# Shaping an antibody interface with a hemerythrin-like domain

A tryptophan stands out from one helix of the target, with acidic side chains close by and a loop just beyond. The target is a hemerythrin HHE cation binding domain-containing protein from Micromonospora, possibly a single domain of it, and the binder is an antibody Fv. All structures here are computed, so every effect on binding is a prediction rather than a measurement.

Target sequence: MVTHPIQQPTTVLRRALAAPGPGWREQLIVQLGPVRRGFTEHVRVTEGPSGRYAAVLRTAPRLHRGVHLLVGEHTAIVGALAALQHAAGLASVSAEELREQTGNLLRALDRHRRRGADLLWEAYQADLGGED

Starting antibody: VH: QVQLQQSDAELVKPGASVKISCKASGYGVTEYAFHWVKQKPEQGLEWIGYIIIDDGKIKYNEKFKGKATLTADKSSSTAYMQLNSLTSEDSAVYFCKMSGPAYWGQGTTLTVSS VL: DIVMTQSQKFMSTSLGNRVSVTCKASQNINDKLAWFQQKPGQSPKTLIYSANIRASGVPDRFTGSGSGTDFTLTINNVQSEDLAEYFCQQFHKGPRTFGGGTKLEIK

The predicted pose of the binder on its target:
Amino acid sequence: MVTHPIQQPTTVLRRALAAPGPGWREQLIVQLGPVRRGFTEHVRVTEGPSGRYAAVLRTAPRLHRGVHLLVGEHTAIVGALAALQHAAGLASVSAEELREQTGNLLRALDRHRRRGADLLWEAYQADLGGED
Amino acid sequence: QVQLQQSDAELVKPGASVKISCKASGYGVTEYAFHWVKQKPEQGLEWIGYIIIDDGKIKYNEKFKGKATLTADKSSSTAYMQLNSLTSEDSAVYFCKMSGPAYWGQGTTLTVSS
Amino acid sequence: DIVMTQSQKFMSTSLGNRVSVTCKASQNINDKLAWFQQKPGQSPKTLIYSANIRASGVPDRFTGSGSGTDFTLTINNVQSEDLAEYFCQQFHKGPRTFGGGTKLEIK
């Protein structure tokens, strides 16, 4: 797994999170757009009919449960991104609360990236790579 | 969390056969490929092949066809490797591993001695 | 068969240093390269797959780089528990093949 559509936007957001201060909330709002667009693209390139998960399942149908779990994570992360963007627009939600929610989201995105890489590793180790 | 438990070390005579087991514990493990790897002392690693427990799909390294036979028991989540017509060249540590979650068994030492 | 060559059979370093273990493939394998660590008396452990993806639980001080035919495993801030042999393996084309290994000694 070389480049993931959400990797660059999350790197920028992670850097912003590490330097909290005046304007941090505005920085979060600015960066959420690219993160959400990157994740939407990730969903399209994986779940689409010509996407990576469809390609894996055509060759390795046995991996259907792993694909199903990753798709469920897509739904959860889309929801978490929407919730964070909504919370960032509410004056009643503190910067500390937003920082915590952003951290949780970044951990979920990182975990999702690793699980996707594990799926592709399995596919190449058994079904797509290693031609006999 | 997944664990791979291999059967105990074996001491056998030339010409015999041995069957090494690799039992997986954990949710959903039978859909992954179980690979077998040979390691001789002070030598490199050799890939023997894999089996997928769920559907019985098997692939062999051509060098090990006829030497190794891979089977599995879905109900016990166990992969097996039988080694036939043993010679001293078969003395090695044999590992099972899963590719996706990247787990390895503890290894099974086989000693073929007259 | 694709030959995987680790030209350095032994390497020696001190705690806290940075070391690089190299691996060369006899033909293009894209990013289909894994790194394994084997400590004395233990089974191998997967460190890196797809050239640069750390396996779960692997410290950030282990990084993989390269593509095509030339690959590097870099260990930053070497710790005493890094005393091990390191193997590369290609999974681009059958049969899967391993490098000969590089033993890391820590002074």

Numbering is sequential along each chain. Residues without a heavy-chain or light-chain label belong to the target. Initially, the light chain packs around Trp121, while the heavy chain hydrogen-bonds to Glu122 and forms salt bridges with Arg65 and Asp127. Each variant is compared with the parent sequence, the best design so far.

## Heavy-chain A33S/K97R, light-chain Y49W/R96H

Heavy-chain Ala33 in CDR-H1 bonds to Glu122 through its backbone, and heavy-chain Lys97 has no steady contact. Light-chain Tyr49, a framework residue, packs on Ala117 and Trp121 and hydrogen-bonds to Asp118. Light-chain Arg96 bonds to the Gln125 backbone.

The predicted change in binding is an increase, and this variant becomes the parent. In a shifted pose, heavy-chain Ser33 adds a side-chain hydrogen bond to Glu122, light-chain Trp49 lies against Trp121 and Gln125, and light-chain His96 bonds to Asp127. A small hydroxyl suits a carboxylate, but no replacement can be credited alone.

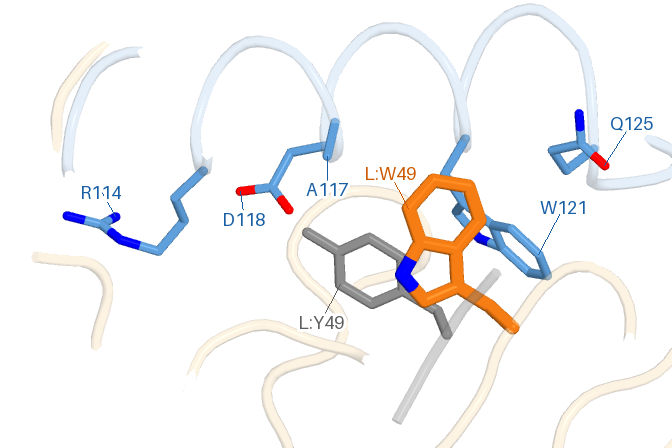
Light-chain Y49W near Asp118, Trp121 and Gln125, with the old side chain gray, the new one orange and target residues blue. Throughout, dashed lines are the polar contacts of just the one model drawn; the text goes by what most predictions agree on, which may be fewer bonds.

## Heavy-chain Y27L/I52E/P101K

Heavy-chain Tyr27, Ile52 and Pro101, one in each CDR, rest on Leu69, Arg62 and Asp118, respectively.

Applied to the parent sequence, these replacements are predicted to disfavor binding strongly. No reliable pose emerges. Although the new charges look complementary to Arg62 and Asp118, they may not repay the lost packing and proline rigidity.

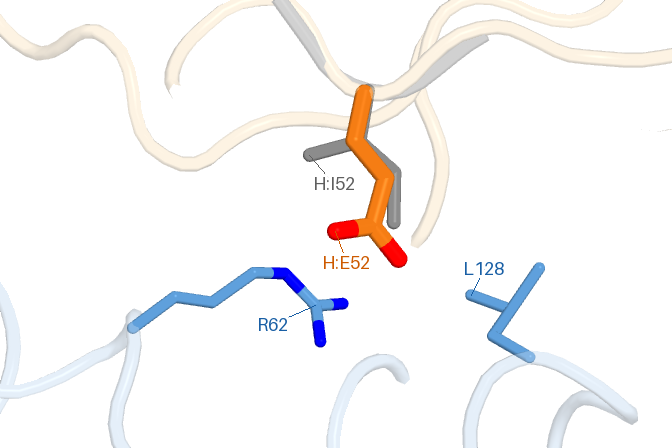
Heavy-chain I52E near Arg62 and Leu128, overlaid on the parent's pose.

## Heavy-chain Y50W/S99G

Heavy-chain Tyr50 in CDR-H2 packs on Leu128 and bonds to its backbone. Heavy-chain Ser99 in CDR-H3 hydrogen-bonds to Trp121.

Relative to the parent sequence, the pair makes a better predicted binder and is carried forward. Heavy-chain Trp50 still covers Leu128, while heavy-chain Gly99 only grazes the target. Both hydrogen bonds disappear, so a broader ring against leucine, or extra room beside the helix, may matter more.

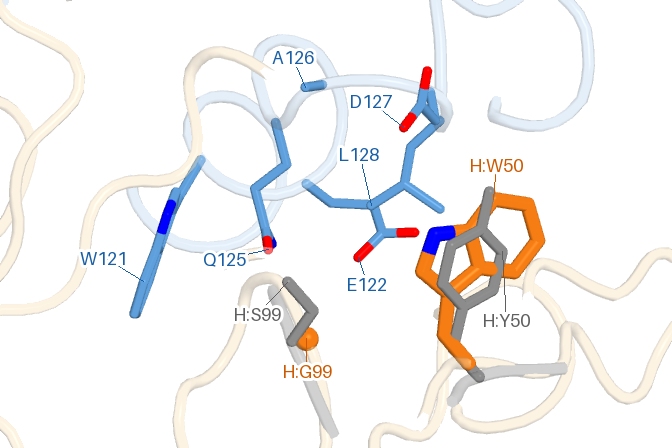
Heavy-chain Y50W/S99G with Trp121, Glu122 and Leu128.

## Heavy-chain Y32Q/S33R, light-chain I53F/H96I

Heavy-chain Tyr32 spans Asp118, Leu119 and Glu122, while heavy-chain Ser33 bonds to Glu122 and touches Leu128. Light-chain Ile53 contacts Met1, and light-chain His96 now only skims the target loop.

The computed effect on binding is a large decrease. Heavy-chain Arg33 forms a salt bridge with Glu122 but approaches the like-charged Arg62, and heavy-chain Gln32 retains only Glu122. Repulsion and lost packing plausibly outweigh the new light-chain contacts with Ala117 and Leu128.

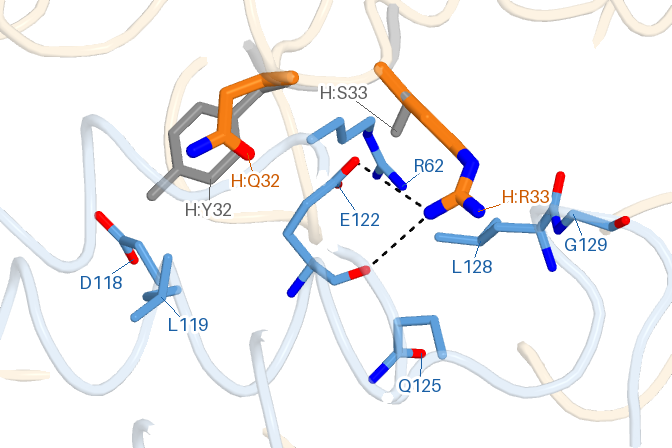
Heavy-chain Y32Q/S33R with Arg62, Asp118, Leu119 and Glu122.

## Heavy-chain S33T/R97L/G100R

Heavy-chain Ser33 and the backbone of heavy-chain Gly100 both bond to Glu122. Heavy-chain Arg97 is only marginally in contact with Gln125.

In the parent sequence, this set is expected to weaken binding greatly, and the model finds no dependable pose. Added bulk around Glu122 is a possible cause, especially where arginine replaces glycine.

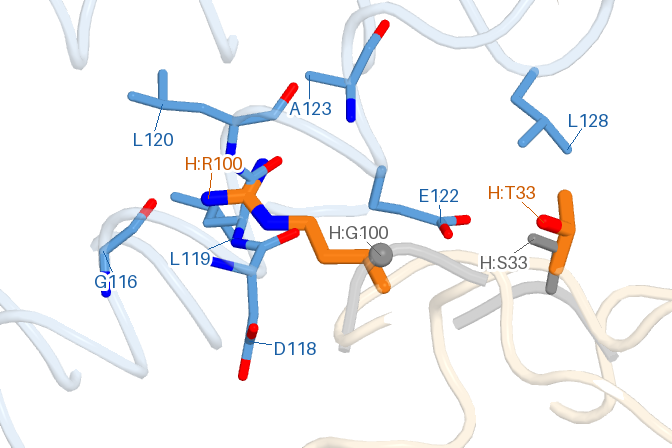
Heavy-chain S33T/G100R near Asp118, Leu119 and Glu122, overlaid on the parent's pose.

## Heavy-chain E31F/Y32L/A102Y, light-chain H96M

Heavy-chain Glu31 forms a salt bridge with Arg65 and hydrogen bonds with Arg62 and Gly66, beside heavy-chain Tyr32 on the Glu122 helix. Heavy-chain Ala102 and light-chain His96 make only glancing contacts.

The variant is a much poorer predicted binder than the parent. Heavy-chain Phe31 touches only Gly66, heavy-chain Leu32 only Glu122, and light-chain Met96 nothing steadily. Heavy-chain Tyr102 reaches Arg114, which probably cannot offset the lost charge pairing and ring packing.

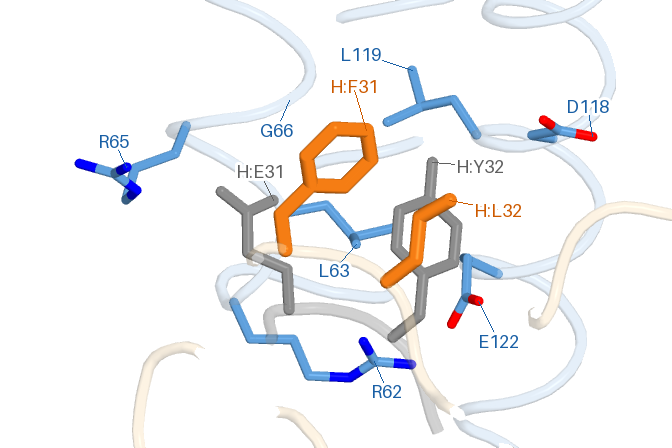
Heavy-chain E31F/Y32L with Arg62, Arg65, Gly66 and Glu122.

## Light-chain W49S/F91S/K93Y/G94H

Light-chain Trp49 and Phe91 both pack on Trp121, the latter also on Gln125. In CDR-L3, light-chain Lys93 has no stable partner and light-chain Gly94 brushes Asp127.

The modelled change in binding is a decrease. The pose moves, and CDR-L3 gains contacts from Gly129 to Glu131, including backbone hydrogen bonds. Light-chain Ser49 still touches Trp121, but light-chain Ser91 moves to Asp127. Gripping the target's tail seems a poor exchange for aromatic cover of its tryptophan.

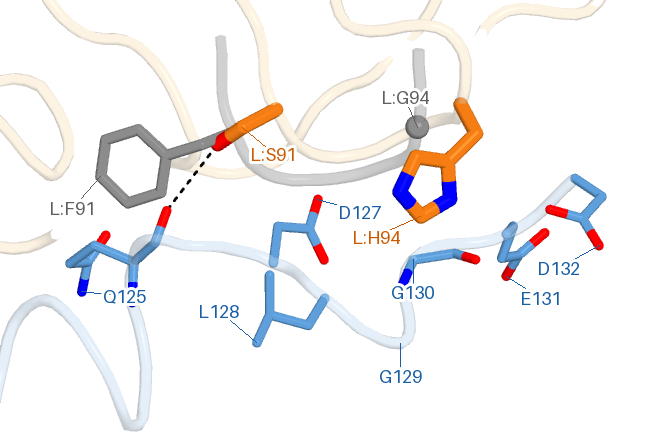
Light-chain F91S/G94H with Asp127, Gly129, Gly130 and Glu131.

## Heavy-chain G28L, light-chain F91Y

Heavy-chain Gly28 in CDR-H1 makes no lasting contact, while light-chain Phe91 lies against Trp121 and Gln125.

Applied to the parent sequence, the pair is predicted to favor binding, and both replacements are kept. Heavy-chain Leu28 packs on Arg65 and Leu69, and light-chain Tyr91 preserves the ring's contacts. The added nonpolar packing is a likely contributor, though it is not tested alone.

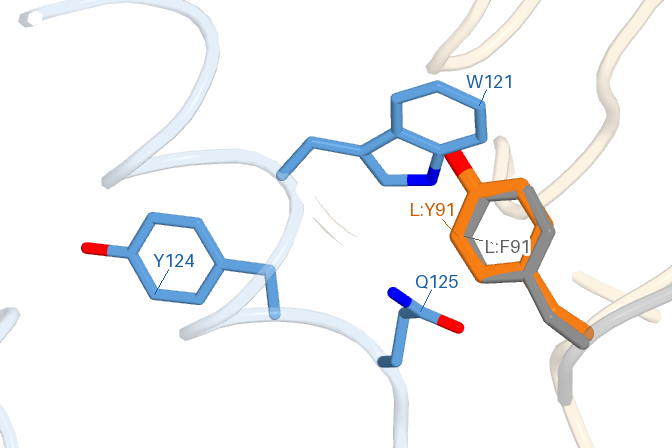
Light-chain F91Y with Trp121, Tyr124 and Gln125.

## Heavy-chain L28M/G99S

Heavy-chain Leu28 covers Arg65 and Leu69, and heavy-chain Gly99 sits lightly beside Trp121, Glu122 and Gln125.

This variant is a roughly equivalent predicted binder, and the parent stays. Heavy-chain Met28 packs on Gly66 instead. Heavy-chain Ser99 bonds to Glu122 and Gln125, but heavy-chain Gly100 loses its bond to Glu122. Gains and losses appear to cancel.

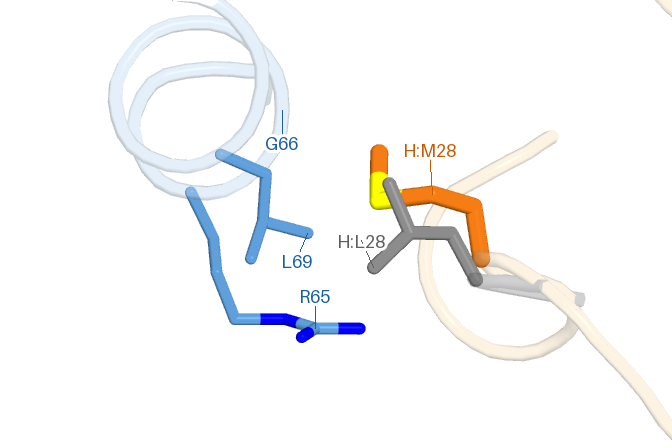
Heavy-chain L28M with Arg65, Gly66 and Leu69.

## Heavy-chain Y32K/S33Y/G99K

All three positions border Glu122: heavy-chain Tyr32 packs on it and Asp118, heavy-chain Ser33 bonds to it, and heavy-chain Gly99 just reaches it.

The expected change in binding is a steep decrease, with no trustworthy pose. Lysines might seem suited to this acidic patch, but enlarging two small residues probably crowds it.

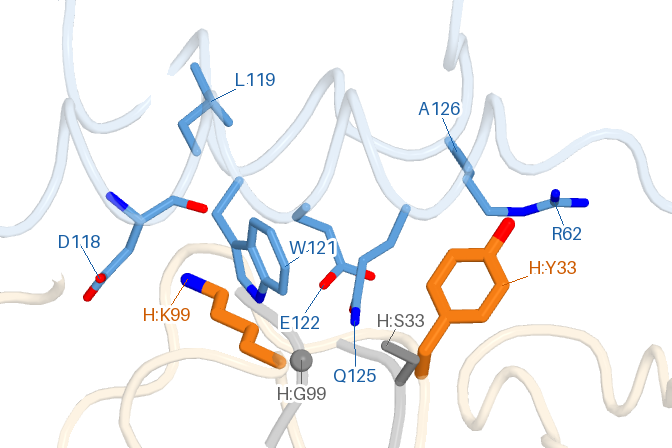
Heavy-chain S33Y/G99K with Arg62, Trp121 and Glu122.

## Heavy-chain G99L, light-chain Y91E

Heavy-chain Gly99 makes little contact with Trp121 and Gln125, whereas light-chain Tyr91 packs on both.

Introduced into the parent sequence, the pair is predicted to disfavor binding. Heavy-chain Leu99 contacts Trp121, Glu122 and Ala126, and light-chain Glu91 hydrogen-bonds to Trp121. Trading a ring for a carboxylate on this acidic face may cost more than the new contacts return.

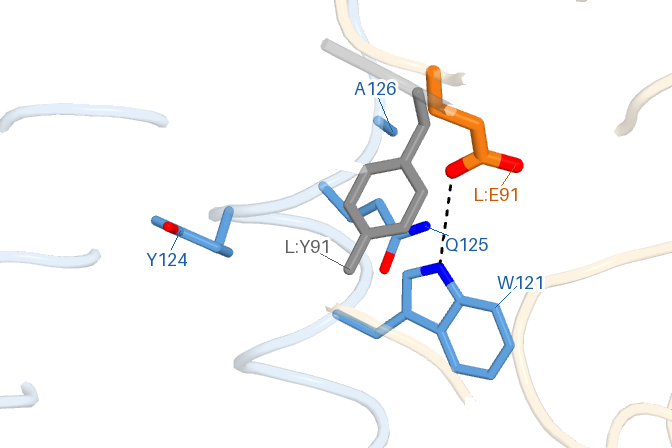
Light-chain Y91E with Trp121, Tyr124 and Gln125.

## Heavy-chain I52Y/G100P/Y103F

Heavy-chain Ile52 rests on Arg62, heavy-chain Gly100 bonds to Glu122 through its backbone, and heavy-chain Tyr103 grazes Arg114.

Against the parent, this is a far poorer predicted binder, lacking a credible pose. Proline has no amide hydrogen to donate to Glu122 and restricts the loop, which could explain the loss.

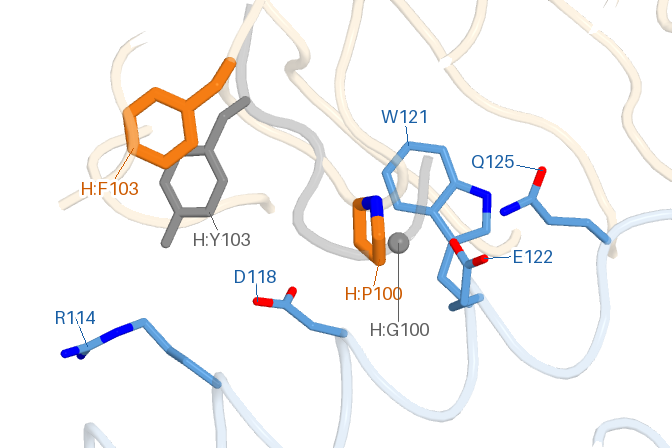
Heavy-chain G100P/Y103F near Arg114, Trp121 and Glu122, overlaid on the parent's pose.

## Heavy-chain Y32K/W50Y/R97K/G99S

Heavy-chain Tyr32 packs on Asp118 and Glu122, and heavy-chain Trp50 on Leu128. Heavy-chain Arg97 and Gly99 lie at the fringe of Trp121 and Gln125.

Computed binding shows a large decrease. Heavy-chain Lys32 pairs with Asp118, heavy-chain Tyr50 bonds to the Ala126 backbone, and heavy-chain Ser99 bonds to Glu122. However, heavy-chain Gly100 loses its bond and packing around Trp121 thins elsewhere. Since serine at heavy-chain 99 was tolerated earlier, the lost aromatic surface is the likelier cause.

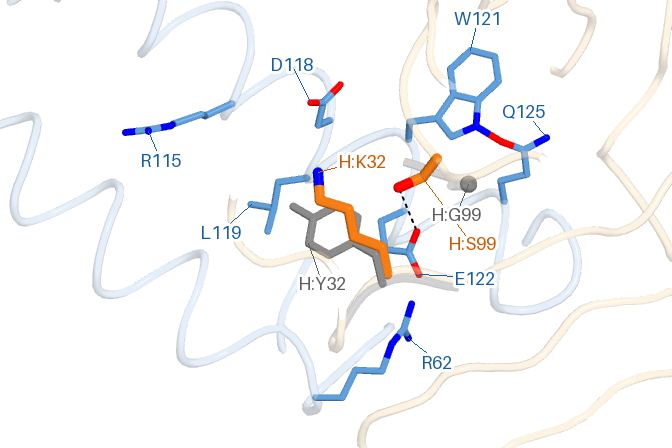
Heavy-chain Y32K/G99S with Asp118, Trp121 and Glu122.

## Heavy-chain Y32M/H35Y, light-chain K32R

Heavy-chain Tyr32 lies on Asp118 and Glu122. Heavy-chain His35 skims Gln125 and Leu128, and light-chain Lys32 skims Tyr124.

Applied to the parent sequence, these replacements strongly disfavor predicted binding. Heavy-chain Met32 hardly reaches Glu122, while heavy-chain Tyr35 packs on Gln125. Heavy-chain Gly100 loses its bond to Glu122 and light-chain Tyr91 leaves Trp121, suggesting a disturbed fit at the center.

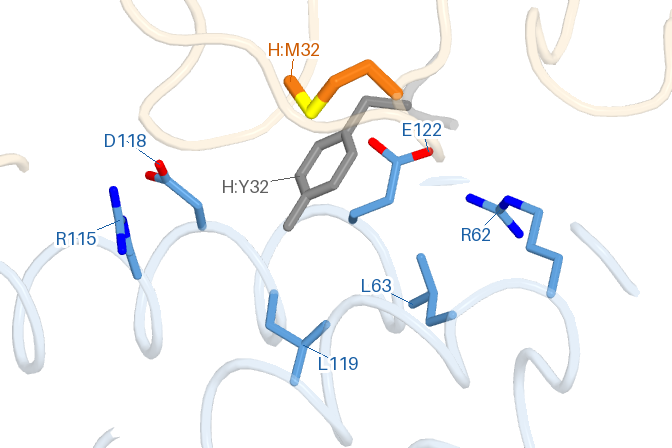
Heavy-chain Y32M with Asp118, Leu119 and Glu122.

## Heavy-chain F34L, light-chain N52S/H92Y

Neither heavy-chain Phe34 nor light-chain Asn52 steadily contacts the target, and light-chain His92 only brushes Ala126.

The variant is a better predicted binder and becomes the parent. Light-chain Tyr92 remains peripheral, although heavy-chain Tyr32 gains packing on Leu63. The contacts do little to explain this result.

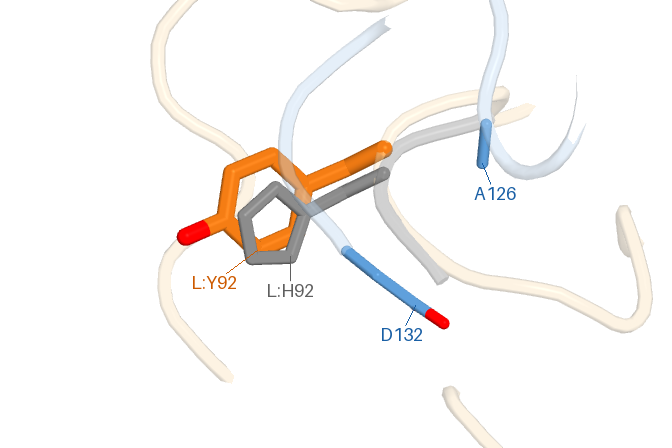
Light-chain H92Y with Ala126 and Asp132.

## Heavy-chain Y27R/S33A

Heavy-chain Tyr27 packs on Leu69 and Arg115, while heavy-chain Ser33 bonds to Glu122 and touches Leu128.

The predicted change in binding is a large decrease. Heavy-chain Arg27 gains a salt bridge to Glu73 but sits near the positive Arg115. Heavy-chain Ala33 keeps only the backbone bond to Glu122. Either the repulsion or the missing hydroxyl could be responsible.

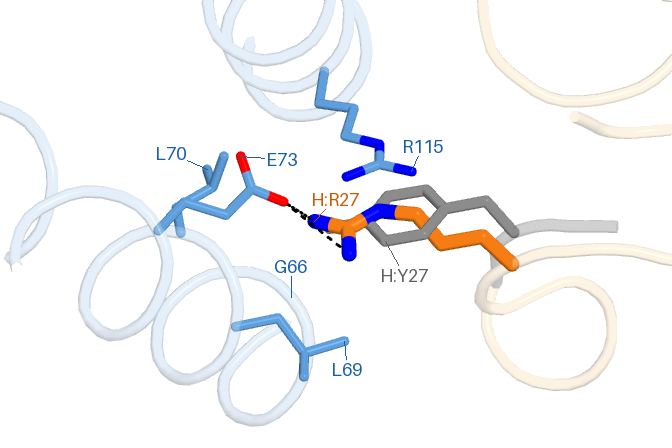
Heavy-chain Y27R with Leu69, Glu73 and Arg115.

## The resulting design

The best design carries heavy-chain G28L/A33S/F34L/Y50W/K97R/S99G and light-chain Y49W/N52S/F91Y/H92Y/R96H. It is predicted to bind far better than the starting antibody, through a confidently modelled interface.

Final antibody: VH: QVQLQQSDAELVKPGASVKISCKASGYLVTEYSLHWVKQKPEQGLEWIGWIIIDDGKIKYNEKFKGKATLTADKSSSTAYMQLNSLTSEDSAVYFCRMGGPAYWGQGTTLTVSS VL: DIVMTQSQKFMSTSLGNRVSVTCKASQNINDKLAWFQQKPGQSPKTLIWSASIRASGVPDRFTGSGSGTDFTLTINNVQSEDLAEYFCQQYYKGPHTFGGGTKLEIK

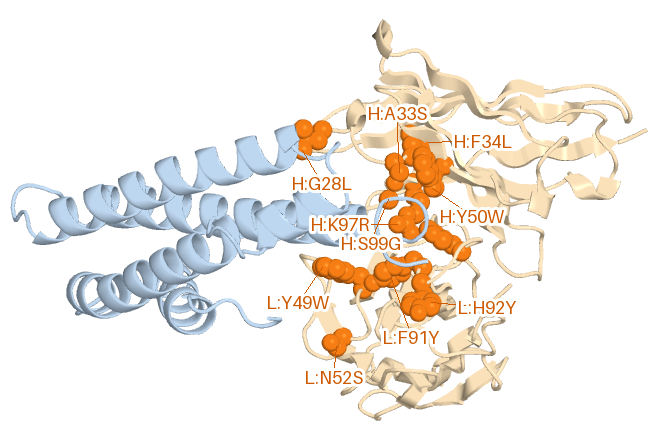
The final complex, with the target pale blue, the antibody pale orange and the replaced side chains as orange spheres.

## What the target asks of a binder

The predictions favor aromatic rings at light-chain 49 and 91 around Trp121. At Glu122, they favor compact hydrogen-bond donors, namely heavy-chain Ser33 and the backbone of heavy-chain Gly100, with glycine or serine at heavy-chain 99. Heavy-chain Tyr32 lies alongside, and every variant replacing it fares much worse.

Farther out, the models favor heavy-chain Trp50 on Leu128, heavy-chain Tyr27 and a nonpolar heavy-chain 28 near Leu69, and heavy-chain Glu31 opposite Arg65. They disfavor bulk around Glu122, positive charges beside Arg62 or Arg115, and giving up ring packing for a salt bridge. Because replacements are always tested together, these preferences remain inferences for any single position.